# Fitting a nanobody to a HigA antitoxin

This site on a bacterial HigA-family addiction module antidote protein poses a problem of mixed chemistry. Its helices and loops place oily side chains close to acidic and basic ones, so a binder must cover nonpolar surface while accommodating charges that are costly to remove from water.

The target sequence is: MTQKNKLPPVHPGEILKHDILPEAGLSVTAAAKALGISRQMLHDILAGRKPLSAVMCLKLSRLFGSTPEFWMRLQAAHDLKMAEQDKKIMALVAKITPVNVGKDVHA

The starting nanobody is: EVQLVESGGGLVQPGRSLTLSCAASGFTVERYLMGWYRQAPGKQRELVAAIVGDFKFYIDSVRGRFTISRDNAKNSIYLQMNSLRPEDTALYYCARAGLLPYSTGSRSYWGQGTQVTVSS

Backbone model:
């Protein structure tokens, strides 16, 4: 019973950079203009340096199709997986004691 | 050359199951966003499910009934469709990066599709 996660967490920016923009035939400049953001902002997103905001998910789904939920869930999954792989974060989490709701007392 | 070959469609009764397969060549499915799309007559093509890395996505109408998966050794993706309904009737396509808007003449790579028909 061996399960290994062999894949790194997928950045939404990686999808945009390697799949979406090339398939759409859009340069970074053209895509940034279409999204109403600066080229630097888009470069940061494509490089994985900035997360997708909810507003950006709406813009991406409008421009490229799919749904805002696709982009939102992809970003959330990436962030959670990154946090799970961070030893400092996981050590802090391990210090939290689960709530003990107690048991009913019956006579 | 990129090629995608869908199979596994058929005619089934409501409540039954089918497994769709998509064999890919010319690229490695593990490294790309892959999706299942469907198009009913007179309707726009819609995303059904997508997979990239360990991430899986489903539209609300199929969540809990459909499961997308990938077999890297066979360079293939699958769609397990359970509890099929008449509204799932459509031509199903496997695609790489097929998120592009229908009306823009998408340059996504698509197969020929496999027909799923759910009727009593």
């Amino acid at each position: 019973m061996t399960q290994k996660n062999k894949l790194p967490p997928v950045h939404p920016g990686e999808i945009l950079k390697h799949d979406i923009l090339p398939e759409a035939g859009l340069s970074v400049t053209a895509a940034a203009k279409a999204l109403g953001i600066s080229r630097q902002m888009l470069h940061d997103i494509l490089a994985g340096r900035k997360p997708l905001s909810a507003v950006m998910c709406l813009k991406l789904s409008r421009l490229f199709g799919s749904t805002p939920e696709f982009w939102m869930r992809l970003q959330a999954a990436h962030d959670l997986k990154m946090a799970e792989q961070d030893k400092k974060i996981m050590a802090l989490v391990a210090k939290i004691t689960p709530v003990n709701v107690g048991k009913d007392v019956h006579a | 050359e990129v090629q995608l070959v869908e199979s596994g469609g058929g005619l089934v009764q409501p409540g039954r199951s089918l497994t769709l397969s998509c064999a890919a060549s010319g690229f490695t499915v593990e490294r790309y966003l892959m999706g299942w799309y469907r198009q009913a007559p007179g309707k726009q093509r819609e995303l059904v499910a997508a997979i990239v890395g360990d991430f899986k996505f489903y539209i609300d109408s199929v969540r809990g009934r459909f499961t997308i998966s990938r077999d890297n050794a066979k360079n293939s993706i699958y769609l397990q469709m359970n509890s099929l309904r008449p509204e799932d009737t459509a031509l199903y396509y496997c695609a790489r990066a097929g998120l592009l808007p229908y009306s823009t003449g998408s340059r996504s790579y698509w197969g020929q599709g496999t027909q799923v028909t759910v009727s009593s």

All structures here are predicted, and every binding outcome is computed from them rather than measured. Numbering is sequential along each chain and follows no antibody scheme. Each design is made from the baseline, the best design so far, and compared with it. Substitutions always belong to the binder, mostly to its binding loops, CDR1, CDR2 and CDR3.

## CDR2 and the flank of CDR3

Binder Phe57 rests against target Glu69, Phe70 and Arg73, while binder Tyr58 only grazes that arginine. What happens with Phe57Tyr and Tyr58Arg?

The pair is computed to be unfavorable, and the starting design remains the baseline. No reliable pose emerges. An added hydroxyl may be awkward to bury, or the new positive charge may repel target Arg73, but the effects cannot be separated.

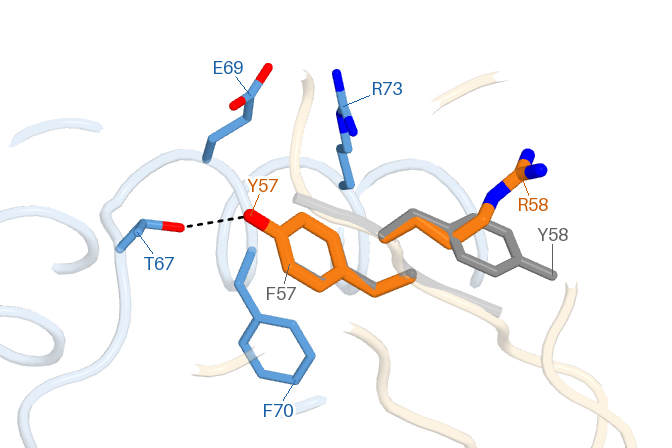
Phe57Tyr and Tyr58Arg are shown near target Glu69, Phe70 and Arg73, with old side chains in gray, new ones in orange and target residues in blue. Dashes in these pictures mark polar contacts in a single prediction; the description keeps to bonds found in a majority of the models.

Binder Gly53 lies just within reach of target Leu7 and Val10. How does Gly53Ser fare?

It is computed to be unfavorable and is dropped. The binder's placement becomes uncertain, so no contacts explain the cost of serine in this setting.

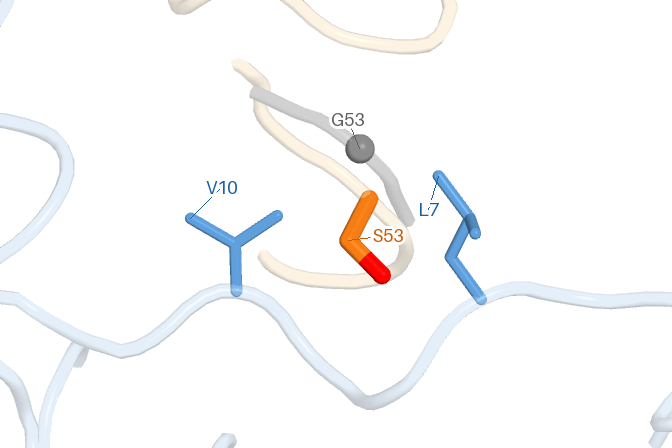
Gly53Ser is shown beside target Leu7 and Val10.

In CDR3, binder Arg107 makes only glancing contact with target Glu23. What does Arg107Ile do?

This substitution is computed to be strongly unfavorable, so arginine stays. The complex cannot be modelled with confidence. Attraction to the acidic target residue may matter even with little direct contact, and isoleucine cannot supply it.

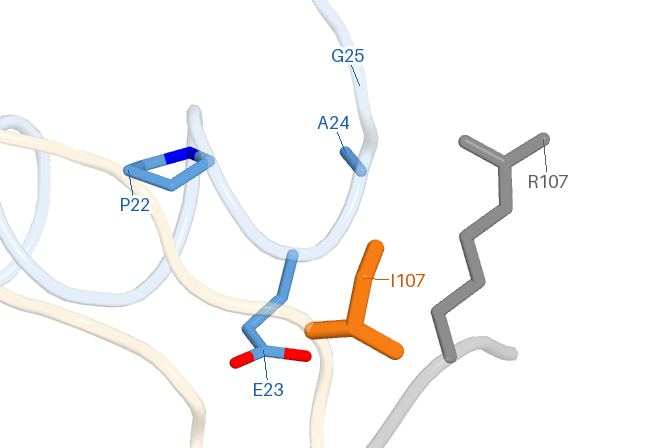
Arg107Ile is laid onto the earlier design's pose near target Pro22, Glu23, Ala24 and Gly25.

Binder Arg31 forms a salt bridge with target Glu14, and binder Val52 meets target Val10 and Ile15. Binder Phe55 covers target Phe70, Arg73, Leu74 and Ala77, while binder Arg107 skims target Glu23. What follows from Arg31Tyr, Val52Tyr, Phe55Tyr and Arg107Met together?

The combination is computed to be strongly unfavorable and is set aside. It yields no dependable pose. Lost positive charges and crowding at binder position 52 are both plausible causes.

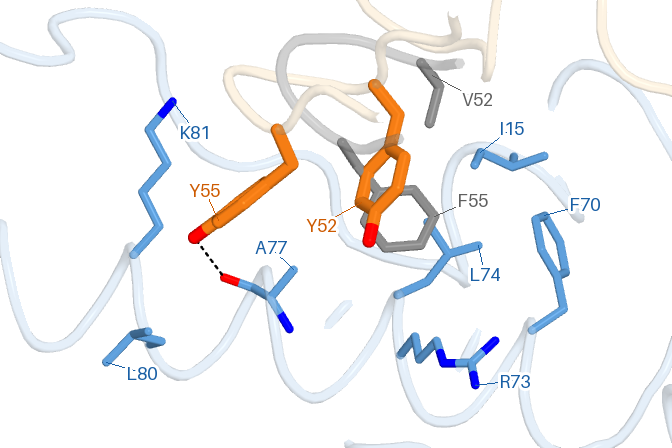
Phe55Tyr and Val52Tyr appear with target Ile15, Phe70, Arg73, Leu74 and Ala77.

Binder Arg96 also brushes target Glu23. How does Arg96Tyr compare with the baseline?

The change is computed to be about neutral and is not adopted. The binder shifts, bringing Tyr96 against target Leu7. Binder Glu30 loses that same leucine, and binder Leu99 leaves target Ile20 and Phe70, so new packing may simply offset old.

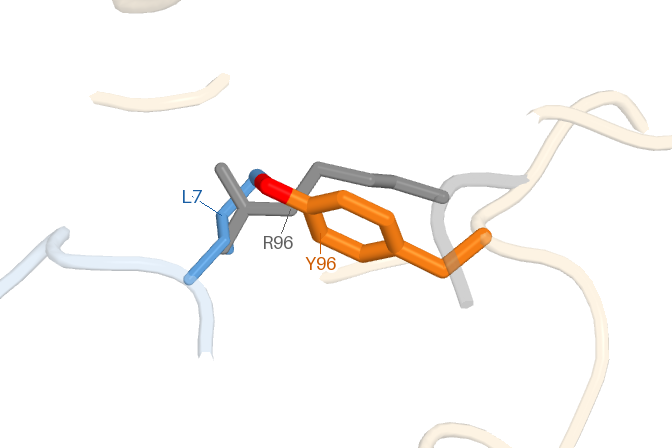
Arg96Tyr is shown near target Leu7, with the old binder laid onto the new pose.

## CDR1 and neighboring CDR2

Binder Tyr32 has only marginal contact with target Asp19. What is the effect of Tyr32Arg?

It is computed to be strongly favorable, and this design becomes the baseline. Arg32 forms a salt bridge with target Asp19 and a hydrogen bond to the backbone of target His18. Next door, binder Arg31 gains packing against target Leu7 and a hydrogen bond to the backbone of target Pro8. Arginine's long reach and positively charged, hydrogen-donating tip probably suit this acidic helix and help seat the loop.

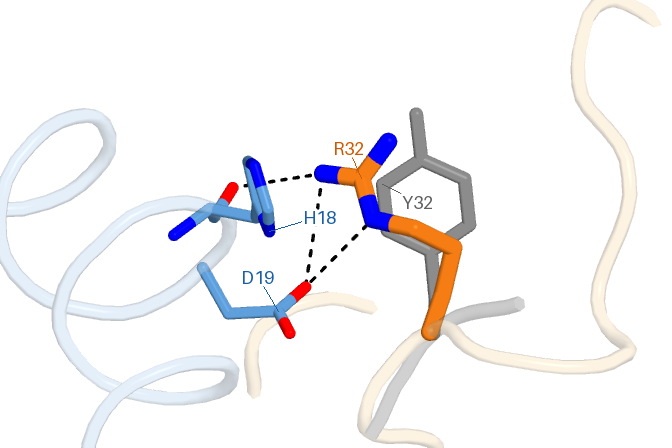
Tyr32Arg is shown with target His18 and Asp19.

Binder Arg32 now engages target His18 and Asp19, while binder Ser108 lightly touches target Glu23. Where do Arg32Leu and Ser108Asn leave the design?

Together they are computed to be unfavorable, and neither is kept. Asn108 remains peripheral, and Leu32 scarcely reaches target Asp19, which pairs with binder Arg96 instead. Losing the polar contacts of Arg32 is the likelier cause, although this design does not isolate it.

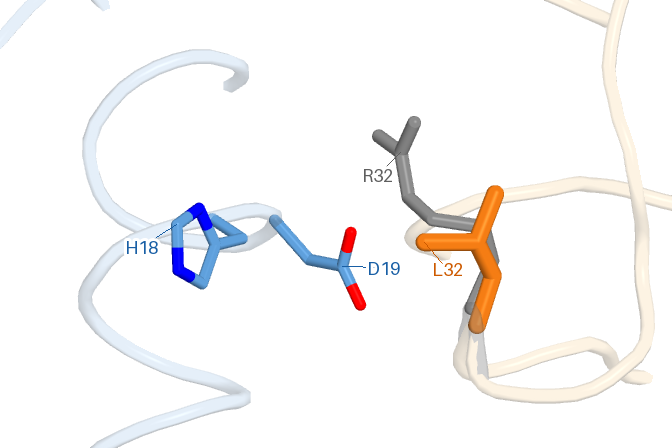
Arg32Leu is shown with target His18 and Asp19.

Binder Asp54 lies against target Lys81 and forms a salt bridge with it. What comes of Asp54Arg?

The result is computed to be strongly unfavorable, so aspartate stays. Arg54 puts a positive charge near the target lysine, probably turning attraction into repulsion.

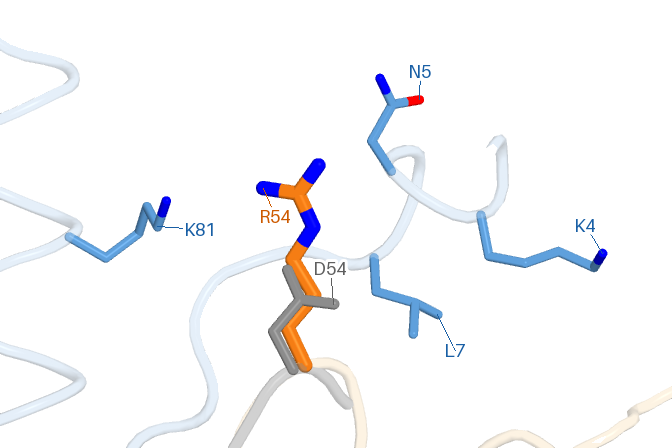
Asp54Arg appears with target Lys4, Asn5, Leu7 and Lys81.

Binder Arg31 contacts target Leu7, Pro8 and Glu14, and binder Arg32 holds target His18 and Asp19. Binder Leu33 meets target Ile15, Asp19 and Phe70, while binder Phe57 covers target Glu69, Phe70 and Arg73. How do Arg31Asn, Arg32Asn, Leu33Asn and Phe57Glu fare together?

They are computed to be strongly unfavorable and are discarded. No trustworthy pose remains. The design removes both charge pairing and nonpolar packing, and either loss could contribute.

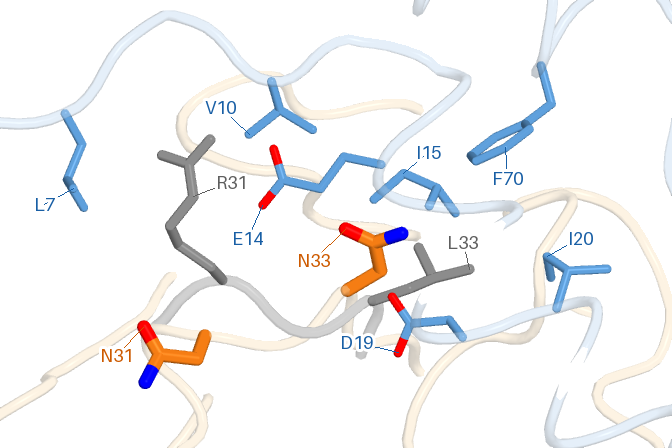
Arg31Asn and Leu33Asn are laid onto the earlier design's pose near target Leu7, Glu14, Ile15, Asp19 and Phe70.

## The surfaces around target Phe70 and Asp19

Binder Phe55 and Phe57 share target Phe70 and Arg73, with the former also reaching target Leu74 and Ala77 and the latter target Glu69. Binder Glu30 grazes target Leu7, and binder Tyr58 has no lasting contact. What do Glu30Ser, Phe55Leu, Phe57Met and Tyr58Gln do?

This set is computed to be favorable, and all four enter the baseline. Leu55 covers target Phe70, Arg73 and Leu74, and Met57 retains target Phe70, which binder Val52 now reaches too. Ser30 and Gln58 make no consistent contact. Slimmer nonpolar side chains may fit better around the target's ring, but no single substitution can take the credit.

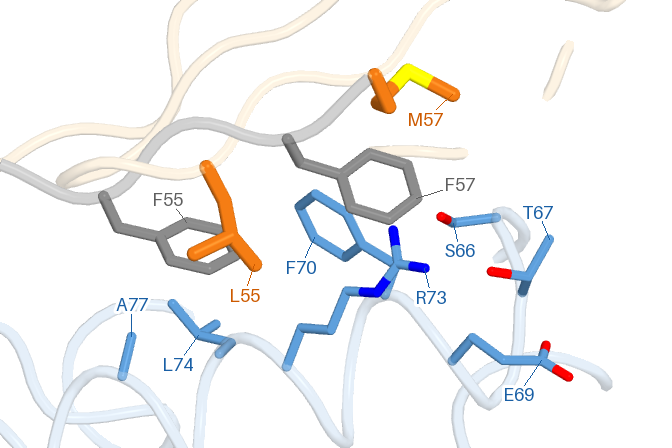
Phe55Leu and Phe57Met are shown with target Glu69, Phe70, Arg73, Leu74 and Ala77.

With binder Leu55 resting on target Phe70, Arg73 and Leu74, what is the outcome of Leu55Lys?

Lysine is computed to be strongly unfavorable, and leucine stays. The pose is unresolved, but a positive charge would plausibly be costly on a nonpolar patch beside target Arg73.

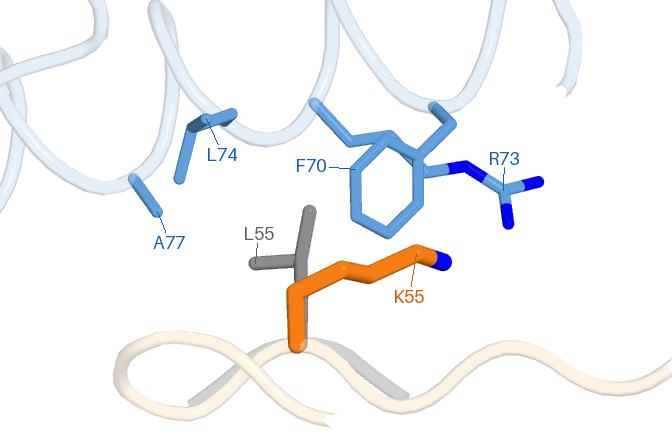
Leu55Lys is laid onto the earlier design's pose near target Phe70, Arg73, Leu74 and Ala77.

In this baseline, binder Arg32 forms salt bridges with target Glu14 and Asp19 and leans against target His18. How does Arg32Tyr perform?

The return to tyrosine is computed to be strongly unfavorable and is not retained. The binder can no longer be placed reliably. A neutral ring presumably cannot replace arginine's attraction to the acidic side chains.

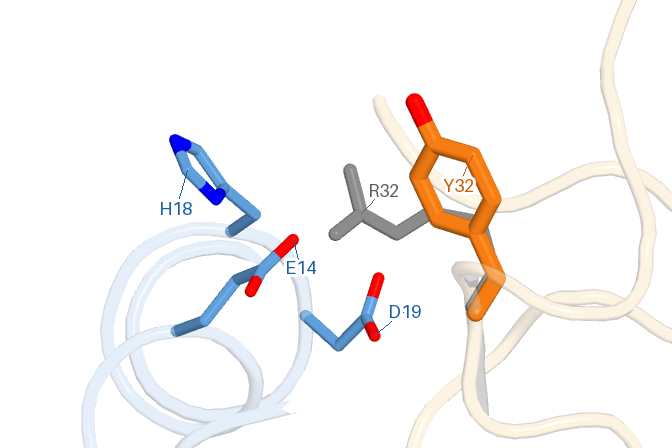
Arg32Tyr appears with target Glu14, His18 and Asp19.

## CDR3 near target Glu23, and the CDR2 turn

Binder Met57 sits against target Phe70, and binder Ala97 just reaches target Asp19 and Glu23. What results from Met57Asp and Ala97His?

The pair is computed to be strongly unfavorable, leaving the baseline unchanged. Yet Asp57 keeps target Phe70 and forms a salt bridge with target Arg73, while His97 presses against target Asp19 and Glu23 and hydrogen-bonds to the former's backbone. These gains do not explain the outcome. Burying polar groups may be costly, as may the packing lost by binder Arg31, Arg32 and Val52.

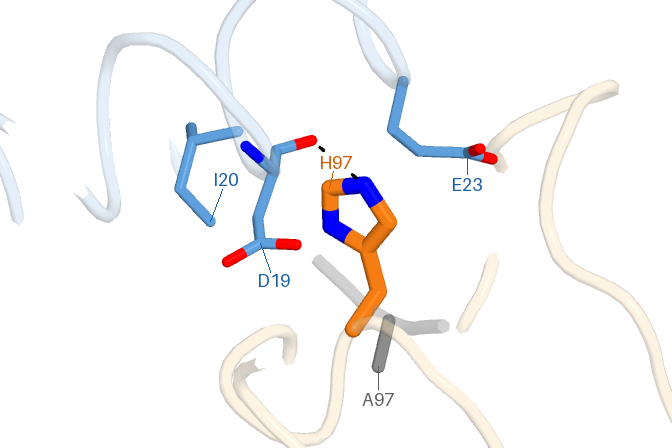
Ala97His is shown with target Asp19, Ile20 and Glu23.

Binder Gly98 makes faint contact with target Ile20 and Glu23. What does Gly98Arg bring?

It is computed to be strongly unfavorable, so glycine remains. Arg98 gains a salt bridge with target Glu23, but binder Arg32 loses its bridge to target Asp19 and binder Leu33 leaves target Ile15. Making room for a side chain here may unsettle CDR1.

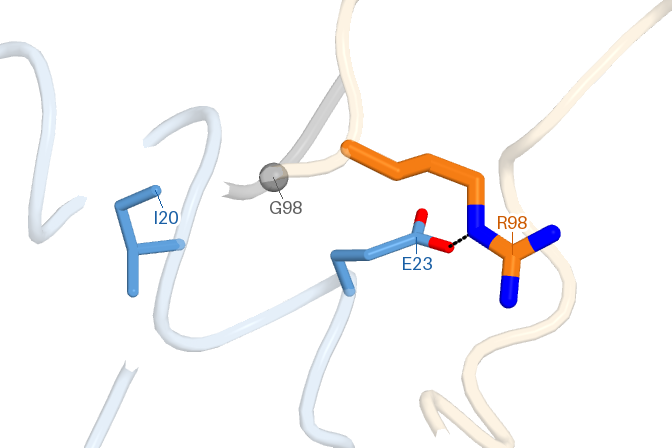
Gly98Arg is shown beside target Ile20 and Glu23.

Neither Gly53 nor Lys56 of the binder has a persistent target contact at this point. How do Gly53Ser and Lys56Asn fare?

They are computed to be favorable, and both join the baseline. Ser53 hydrogen-bonds to target Lys81, while Asn56 lightly brushes target Phe70 and Arg73. The new bond may help, as may removing a positive charge near basic target residues. Gly53Ser alone is unfavorable in the starting design, so either its effect depends on the surrounding sequence or Lys56Asn supplies the benefit.

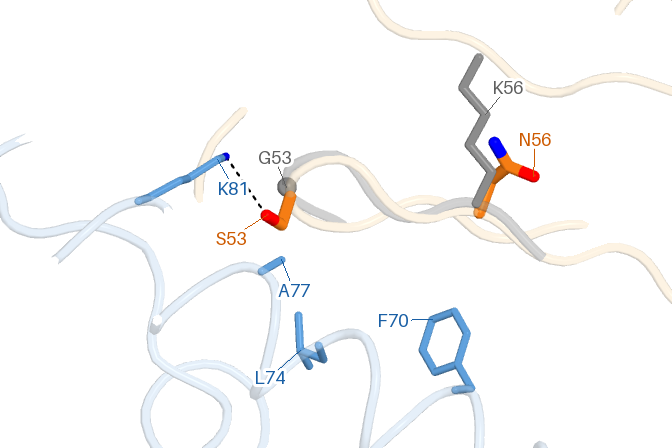
Gly53Ser and Lys56Asn appear with target Phe70, Leu74, Ala77 and Lys81.

Binder Gly98 still skirts target Ile20 and Glu23. What happens with Gly98Pro?

Proline is computed to be strongly unfavorable and is not kept. It only grazes target Ile20. Despite some new packing elsewhere, binder Arg32 loses its salt bridge to target Glu14, and binder Arg96 loses its bonds to target His18 and Asp19. Together with the arginine result, this suggests that the loop needs glycine's small size or backbone freedom.

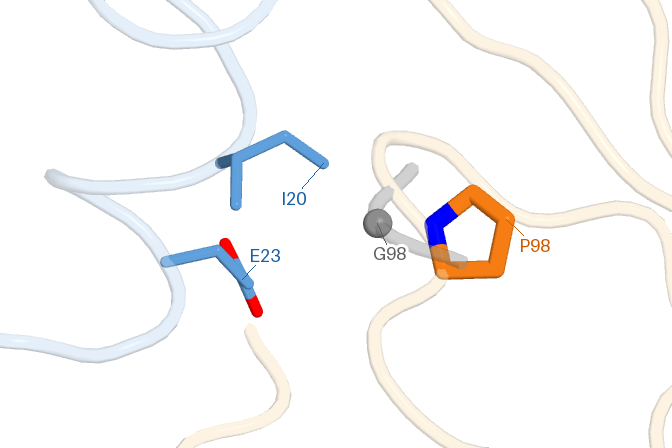
Gly98Pro is shown beside target Ile20 and Glu23.

## Across the three loops

Binder Arg32 now pairs with target Glu14 and lies along target His18 and Asp19. What does Arg32Tyr do in this setting?

Once again it is computed to be strongly unfavorable, and arginine stays. Tyr32 makes only slight contact with target Ile15, His18 and Asp19. Binder Arg96 loses its bonds to the latter two, and binder Thr104 loses a hydrogen bond to target Glu23. Arg32 therefore seems to support CDR3's contacts as well as its own.

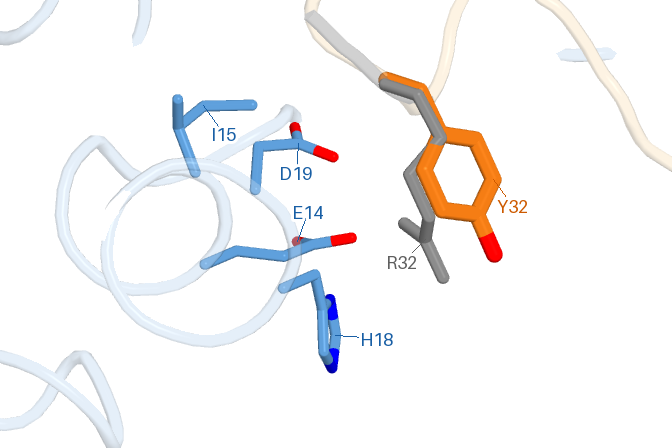
Arg32Tyr appears with target Glu14, Ile15, His18 and Asp19.

Binder Leu55 covers target Phe70, Arg73 and Leu74, and binder Leu100 meets target Phe64 through packing and a backbone hydrogen bond. Binder Ser103 skims target Glu23, and binder Ser106 skims target Pro22 through Gly25. What is the net effect of Leu55Val, Leu100Gln, Ser103Asp and Ser106Phe?

The set is computed to be roughly neutral and is not carried forward. Val55 and Gln100 preserve the old contacts, and the glutamine adds a hydrogen bond to the backbone of target Leu63. Phe106 settles against target Ala24 and Gly25. However, Asp103 brings negative charge near target Glu23, and binder Arg32 loses its bridge to target Glu14. Gains and costs may cancel.

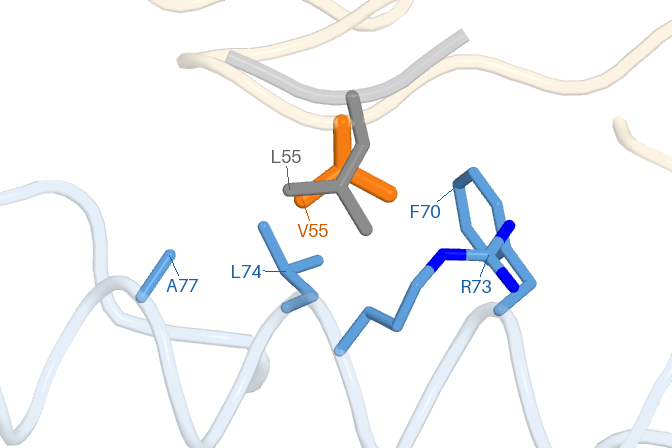
Leu55Val is shown with target Phe70, Arg73, Leu74 and Ala77.

Binder Leu55 still contacts target Phe70, Arg73 and Leu74. How does Leu55Gln compare?

It is computed to make little difference, so leucine is retained. Gln55 gives up target Phe70 but stays against target Arg73 and Leu74 and hydrogen-bonds to the arginine, perhaps offsetting contacts lost here and elsewhere. This suggests that lysine's difficulty at this position comes from its charge more than from polarity itself.

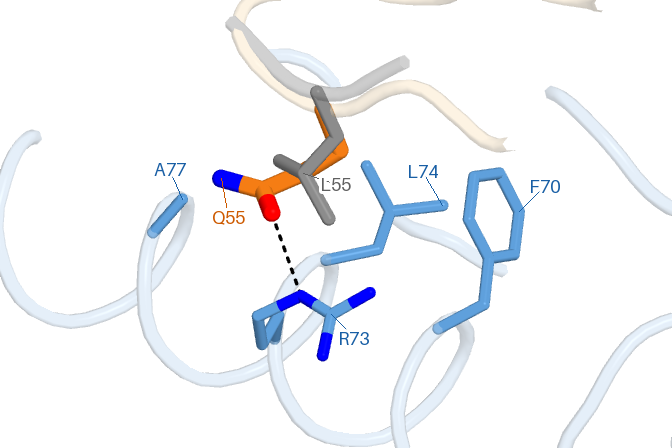
Leu55Gln is shown with target Phe70, Arg73, Leu74 and Ala77.

## The whole interface

The best design overall is: EVQLVESGGGLVQPGRSLTLSCAASGFTVSRRLMGWYRQAPGKQRELVAAIVSDLNMQIDSVRGRFTISRDNAKNSIYLQMNSLRPEDTALYYCARAGLLPYSTGSRSYWGQGTQVTVSS

It carries Glu30Ser, Tyr32Arg, Gly53Ser, Phe55Leu, Lys56Asn, Phe57Met and Tyr58Gln. Relative to the start it is computed to be strongly favorable, and its interface is predicted with confidence.

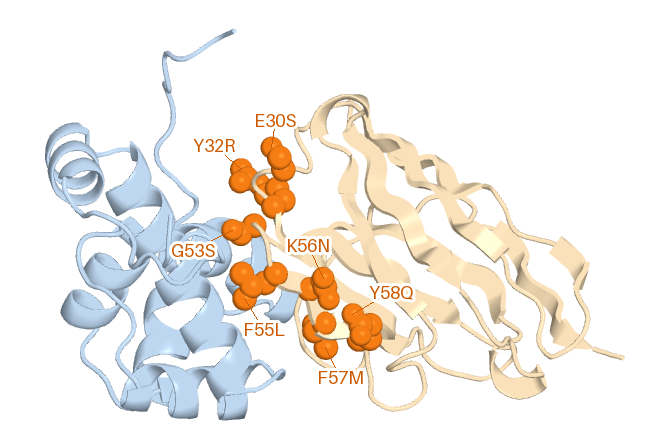
The final complex shows the target in pale blue and the binder in pale orange, with side chains that differ from the start as orange spheres.

The predictions favor positive binder residues along the target's acidic stretch of Glu14, Asp19 and Glu23. Arginine at binder position 32 has the clearest support, followed by Arg107, which pairs with target Glu23 in the final model. Binder Arg31 and Arg96 also form salt bridges, although the first is never varied alone and the second is replaceable in the starting design. Opposite target Lys81 the preference reverses, favoring acidic Asp54 on the binder, with Ser53 hydrogen-bonding beside it.

Around target Ile15, Ile20, Phe70 and Leu74, the favored design uses medium-sized nonpolar side chains: binder Leu33, Val52, Leu55, Met57 and Leu99. Position 55 also accepts uncharged glutamine. In CDR3, binder Leu100 and Thr104 add backbone hydrogen bonds to target Phe64 and Glu23, respectively, and glycine is preferred at position 98.

The predictions disfavor positive charge at binder positions 54 and 55, tyrosine at 32, isoleucine at 107, and arginine or proline at 98. They also suggest that a new salt bridge is a poor trade when it disturbs contacts in a neighboring loop.